The target is CarAc, a ferredoxin from Pseudomonadota. The site in question is formed mostly by loops, where an acidic patch, a stretch of small and hydrophobic residues, and a segment bearing positive charges lie within reach of one antibody.

The target sequence is: MTIIQRSVWVNLMAERTALCQASSLEVGAMARFEVAGEDPLLLINDGGEFRLIDDDCTHAIASLSEGRLEGGVIFCPLHGGSFDIRTGKARSLPCKQTLRTHKVSVKDGVVYYEG

The binder is an antibody Fv with this starting sequence: VH: EVQLVQSGAEVKKPGASVKVSCKASGYTTTQTWFYWVRQAPGQGLEWIGEIFIEDSDTNFNEKFKSRATLTVDTSTSTAYLELSSLRSEDTAVYYCARSNRLAYWGQGTLVTVSS VL: DIQMTQSPSSLSASVGDRVTITCKASQNIDIGLAWFQQKPGKAPKGLIYSVKLLQSGVPSRFSGSGSGTDFTLTISSLQPEDFATYYCQQHYDDESTFGQGTKVEIK

Folding the sequences together gives this model.
């Protein structure tokens, strides 16, 4: 039972990537991460809940990690465009296209990108 | 691995149209852009335009706007550039690229326009 | 239209040299600037975006700086594989433009 279950666990588990210790990112802080085979990701500690979104602005060549985070809204460093960090929806022009959001989990004090 | 594979070289007469395809694999999100860039022999890079996969929104270099059509087929992860009313100065290698930071590029498609 | 002007148009340098390429925008583009490398017969390769952020797999000898209208690509210690043509690109708004290119030759 144990050997078969371990084999099935390895085969069925989606790849997940450890990003950081949950304690290393303060409430209201954000950090950019590079994961092999993925576009850059932006991790945000939103009031104790972690949000993971694409770091690439959908409007222009800009990293959202260079922008400004205010009250659940991430502002692109260019021209005042912004997005809701929970849904990825654009909140202000010139941003129109929705950011991709990603699954994230916290297990044993570690924040994981769930692929 | 992310790959962009473009259709083969084309030889056209002035006044004809050409349609270049770009098939993406290994990275299939629809919340990103396909970009089109060309390079005439011995010349620099010239941006043609871009299309957002999810909603087909487009931006164009004004020089090409009246003659270029961008489309995407999400079921096959394939983008298309159609350029009409071809002239000899349209002879170039046509590239597709993907992601908001142009991280992934196709191999290029040589289009030759000669009388 | 935002024009992007690179300088120099070409340069020769030895392995190990520090190489600097500049790019000027005709109007303020804030940090909406990227750098690309292209070798003969190959597609361009992304090096840097948002002025200073390295694309995945790009060696740390490449760096970018600047803001507004004046931008610089630096190769801290030129390697034989770095001879290529380099392009800057602005994508500040709905339209994009490339610089004319800078050819780097190893001598």

All structures and outcomes described here are computed predictions, and none has been measured. Binder residues are marked HC (heavy chain) or LC (light chain) and are numbered sequentially along each chain. Each variant is made from, and compared with, the baseline, meaning the best design up to that point.

In the starting model, HC Arg101 forms salt bridges with target Asp39 and Asp56. HC Trp33, Phe52, Asp55 and Asp57 gather around target Gln97, while the first heavy-chain loop reaches target Arg100. LC His91 lies against target Ile61, and LC Tyr92 against target Leu78 and His79.

The HC R101E variant's predicted affinity sinks far below the baseline. The original arginine, in CDR-H3, pairs with target Asp39 and Asp56 and also rests against target Pro40. Glutamate would bring a negative charge between two carboxylates, so lost attraction and added repulsion are the likely causes. The variant cannot be placed on the target with confidence, which leaves its own contacts unknown. Arginine stays.

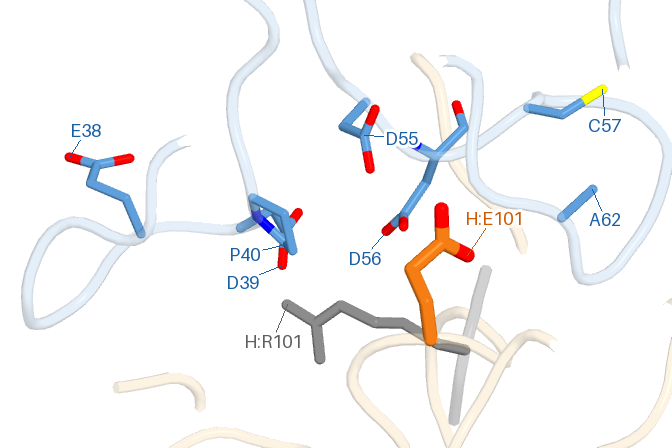
HC R101E laid onto the earlier design's pose, with the old side chain in gray, the new one in orange and target residues, including Asp39, Pro40 and Asp56, in blue. Each close-up shows one of several predicted models, with close polar atoms joined by dashes; the text counts only contacts that most of the models share.

Applied to the baseline, LC S56G is predicted to be about neutral for binding. This CDR-L2 serine only grazes target Glu34, and glycine makes no lasting contact with the target. The hydroxyl appears to contribute little at this edge of the interface, and the swap is not kept.

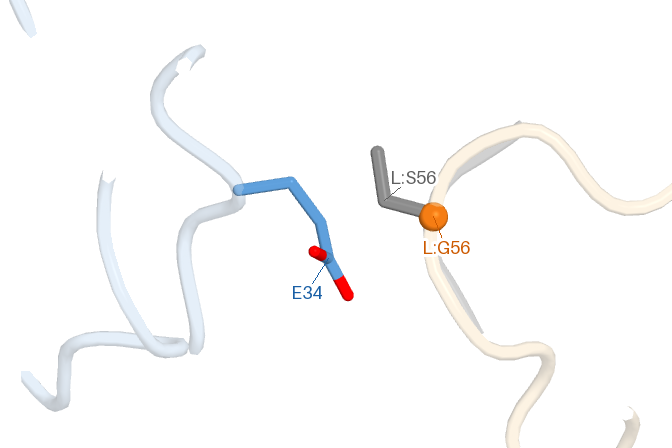
LC S56G beside target Glu34.

With HC N100I in the binder, modelled binding goes up. The CDR-H3 asparagine lies against target Asp56 and hydrogen-bonds to the backbone of target Cys57. Isoleucine gives up that bond but extends its packing from Asp56 to target Ala60 and Ile61, which suggests that covering this nonpolar patch is worth more than the polar link. Elsewhere, HC Tyr104 gains a hydrogen bond to target Asp39, LC Asp93 gains one to target His59, and LC Ile31 meets target Leu78, while LC Leu53 loses its packing with target Arg32. This variant becomes the baseline.

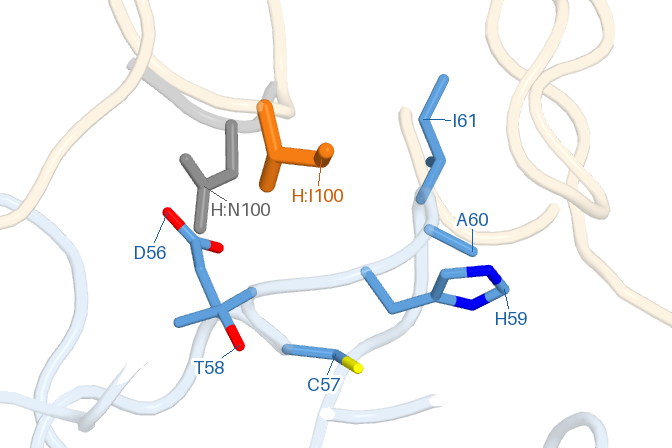
HC N100I with the target stretch from Asp56 to Ile61.

The LC I31M swap roughly matches the baseline in predicted binding. Isoleucine at this CDR-L1 position sits against target Pro77 and Leu78, whereas the more flexible methionine only brushes target Ile61 and Leu78. LC Tyr92 also loses its packing against Leu78. These hydrophobic contacts seem dispensable, but methionine offers no advantage and is set aside.

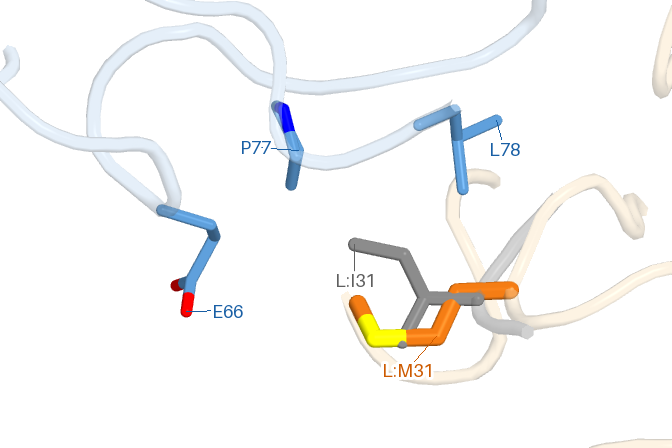
LC I31M near target Glu66, Pro77 and Leu78.

For variant LC L54R, computed affinity is similar to the baseline. Both leucine and arginine at this CDR-L2 position make only glancing contact with target Arg32 and Glu34. The added charge forms no salt bridge and is probably too peripheral to matter, so leucine remains.

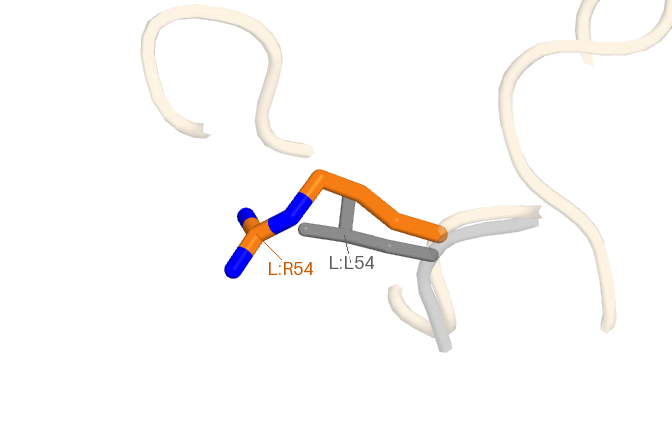
LC L54R, with no target residue close enough to be drawn.

The predicted outcome of LC Y49R is a loss of binding. This framework tyrosine hydrogen-bonds to target Arg32. Arginine instead forms salt bridges with target Glu34, Asp55 and Asp56 and touches target Pro40, but it also brings a positive charge close to Arg32. LC Leu53 regains its contact with Arg32, while HC Tyr27 and Tyr104 lose their hydrogen bonds to target Asp39 and HC Gln31 loses its bond to the backbone of target Thr98. Repulsion and the disturbed heavy-chain contacts plausibly outweigh the new salt bridges. Tyrosine is retained.

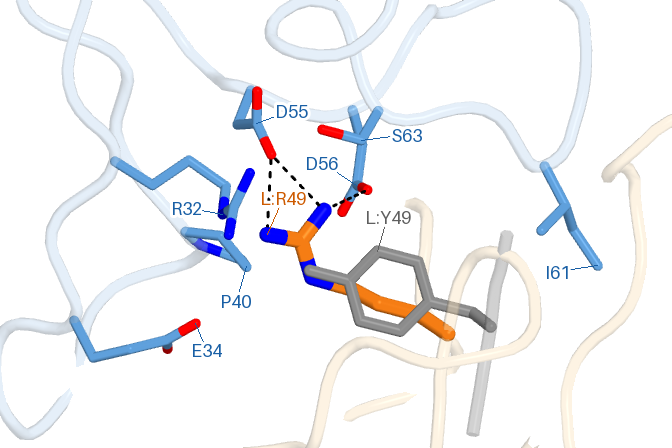
LC Y49R among target residues including Arg32, Glu34, Pro40, Asp55 and Asp56.

The HC D55N variant's affinity is expected to stay about level with the baseline. Aspartate and asparagine are similar in shape, and either one at this CDR-H2 position hydrogen-bonds to target Gln97, so the charge seems unnecessary. The salt bridge from HC Asp57 to target Lys96 and the hydrogen bond from HC Tyr27 to target Asp39 both disappear without evident cost. The baseline is unchanged.

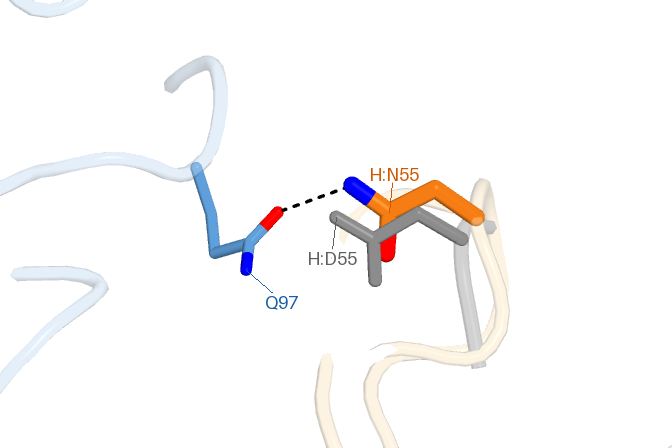
HC D55N beside target Gln97.

Introduced into the baseline, LC Y92E has little effect on modelled binding. The CDR-L3 tyrosine rests on target Leu78 and His79, and its backbone hydrogen-bonds to His79. Glutamate preserves the backbone bond and replaces the ring's packing with another hydrogen bond to the same histidine. The trade appears even, and the swap is not carried forward.

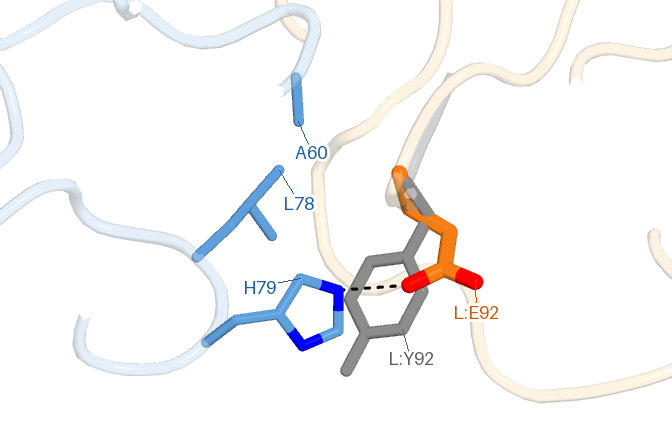
LC Y92E with target Ala60, Leu78 and His79.

When HC Y104T is made, predicted binding stays about where it was. The CDR-H3 tyrosine reaches target Asp39 with a hydrogen bond, while the shorter threonine has no stable target contact. HC Tyr27 also loses its bond to Asp39, but HC Arg98 gains a salt bridge to that aspartate, which may compensate. The baseline keeps its tyrosine.

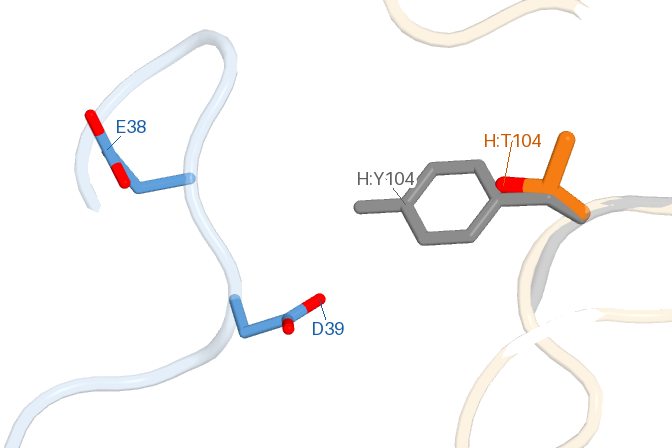
HC Y104T near target Glu38 and Asp39.

The LC I31T swap outperforms the baseline in predicted binding. Threonine gives up the isoleucine's packing against target Pro77 and Leu78 and only skims target Ile61 and Leu78. Across the interface, HC Tyr27 gains a hydrogen bond to target Arg100. Methionine sheds the same packing without benefit, so that loss alone cannot account for the gain. A smaller, more polar side chain may suit this position, although the local contacts do not establish why. The baseline now carries HC N100I + LC I31T.

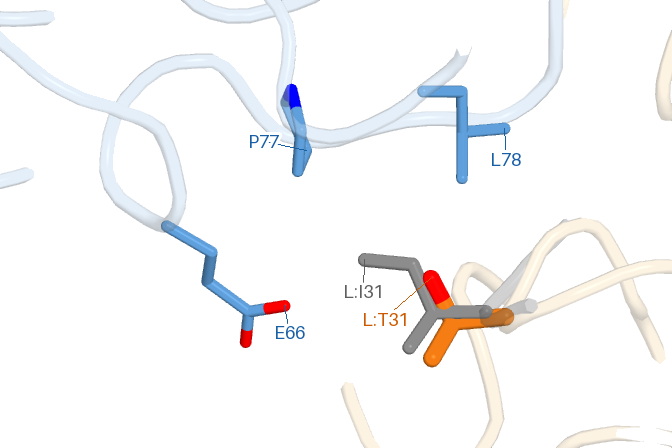
LC I31T near target Glu66, Pro77 and Leu78.

For variant HC F52K, computed affinity is far lower than the baseline. Lysine still lies against target Gln97, as the CDR-H2 phenylalanine does, but other contacts give way. HC Trp33 loses its hydrogen bond to the backbone of target Thr58, and target Arg100 loses both its bond with HC Tyr27 and its packing with HC Gln31. The flat ring may brace this part of the interface in a way that a flexible chain cannot, and a positive charge may be unwelcome near target Lys96. Phenylalanine stays.

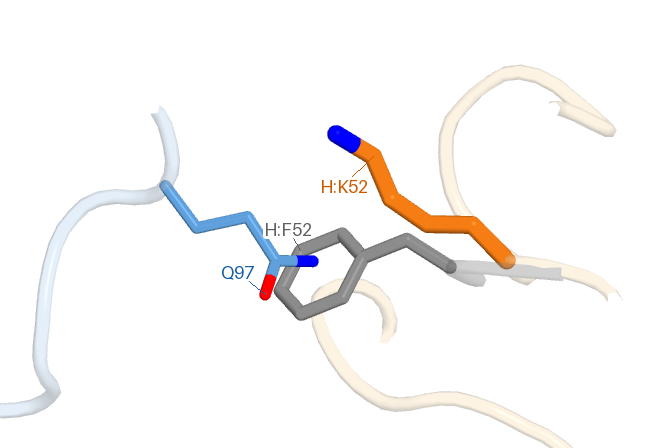
HC F52K beside target Gln97.

The predicted outcome of HC T32S is an improvement in binding. Neither threonine nor serine at this CDR-H1 position holds a steady contact with the target, and the only change elsewhere is the loss of the hydrogen bond from HC Tyr27 to target Arg100. The contacts therefore do not explain the gain, though removing a methyl group could let the loop settle differently. The swap joins HC N100I and LC I31T in the baseline.

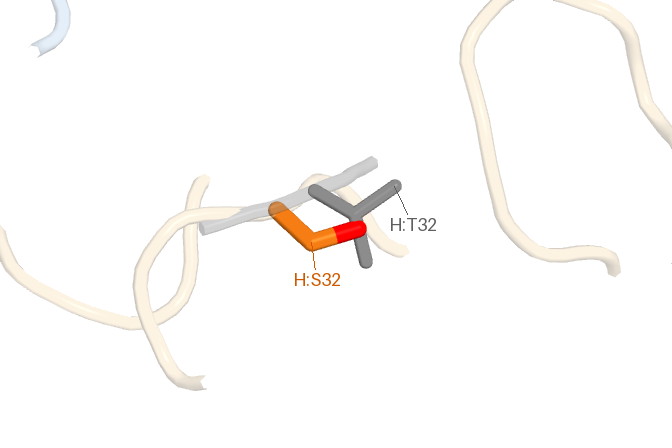
HC T32S, with no target residue near enough to be shown.

The LC D94E variant's predicted affinity remains close to the baseline. Both acids at this CDR-L3 position hydrogen-bond to target His59, and the longer glutamate also leans against it. Neighboring LC Asp93, however, loses its own hydrogen bond and packing with that histidine. Contact seems merely to shift between neighbors, and aspartate is retained.

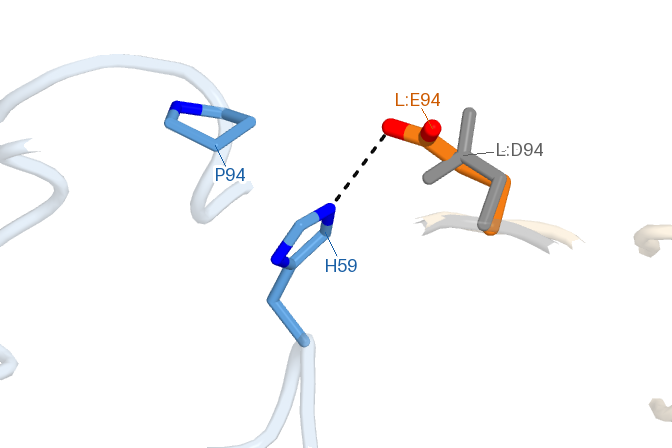
LC D94E with target His59 and Pro94.

Applied to the baseline, HC Q31A is modelled as roughly neutral for binding. The CDR-H1 glutamine packs against target Arg100, and alanine does so too. The longer side chain and its amide appear to add little in this setting. The swap is not adopted.

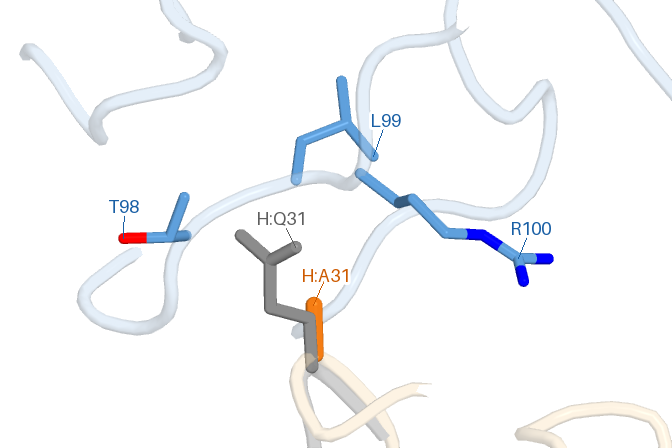
HC Q31A alongside target Thr98, Leu99 and Arg100.

With LC Y92W in the binder, expected binding hardly moves. Tryptophan reproduces both the tyrosine's backbone hydrogen bond to target His79 and its packing against that residue, and the larger ring finds no new partner. Together with the glutamate variant, this suggests a position that tolerates quite different side chains while its backbone bond persists. Tyrosine remains.

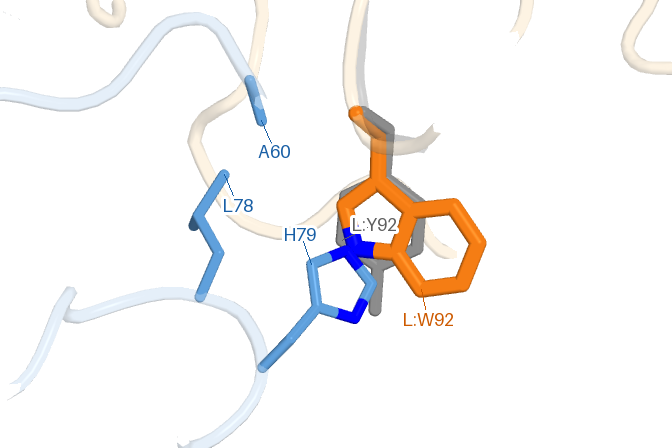
LC Y92W with target Ala60, Leu78 and His79.

The best design overall is HC T32S + HC N100I + LC I31T. It is predicted to bind far better than the starting antibody, and its interface is modelled with confidence.

Its sequence is: VH: EVQLVQSGAEVKKPGASVKVSCKASGYTTTQSWFYWVRQAPGQGLEWIGEIFIEDSDTNFNEKFKSRATLTVDTSTSTAYLELSSLRSEDTAVYYCARSIRLAYWGQGTLVTVSS VL: DIQMTQSPSSLSASVGDRVTITCKASQNIDTGLAWFQQKPGKAPKGLIYSVKLLQSGVPSRFSGSGSGTDFTLTISSLQPEDFATYYCQQHYDDESTFGQGTKVEIK

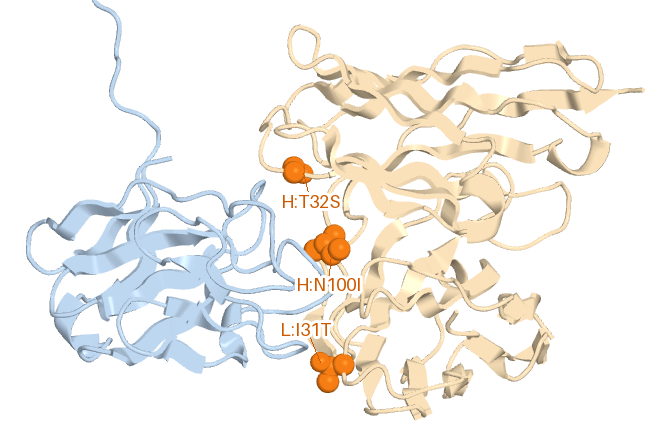
The whole final complex, with the target in pale blue, the binder in pale orange and the side chains that differ from the start as orange spheres.

The predictions favor a binder whose CDR-H3 sets a positive charge beside a hydrophobic side chain, with HC Arg101 bridging target Asp39 and Asp56 and HC Ile100 covering target Ala60 and Ile61. They also favor keeping the aromatic HC Phe52 against target Gln97, and the uncharged LC Tyr49 as a hydrogen-bond partner for target Arg32. HC Trp33 and LC His91 add bonds to the target backbone at Thr58 and Ile61, although no swap tests either position. Small hydroxyl-bearing residues are preferred at two positions with little direct contact, LC Thr31 and HC Ser32, for reasons that remain uncertain.

The swaps tried at HC positions 31, 55 and 104 and LC positions 54, 56, 92 and 94 leave predicted binding about the same. What the models disfavor is an acid at HC 101, facing the target's aspartates, and a long, positively charged side chain in place of the ring at HC 52 or LC 49, even when, as at LC 49, it brings new salt bridges.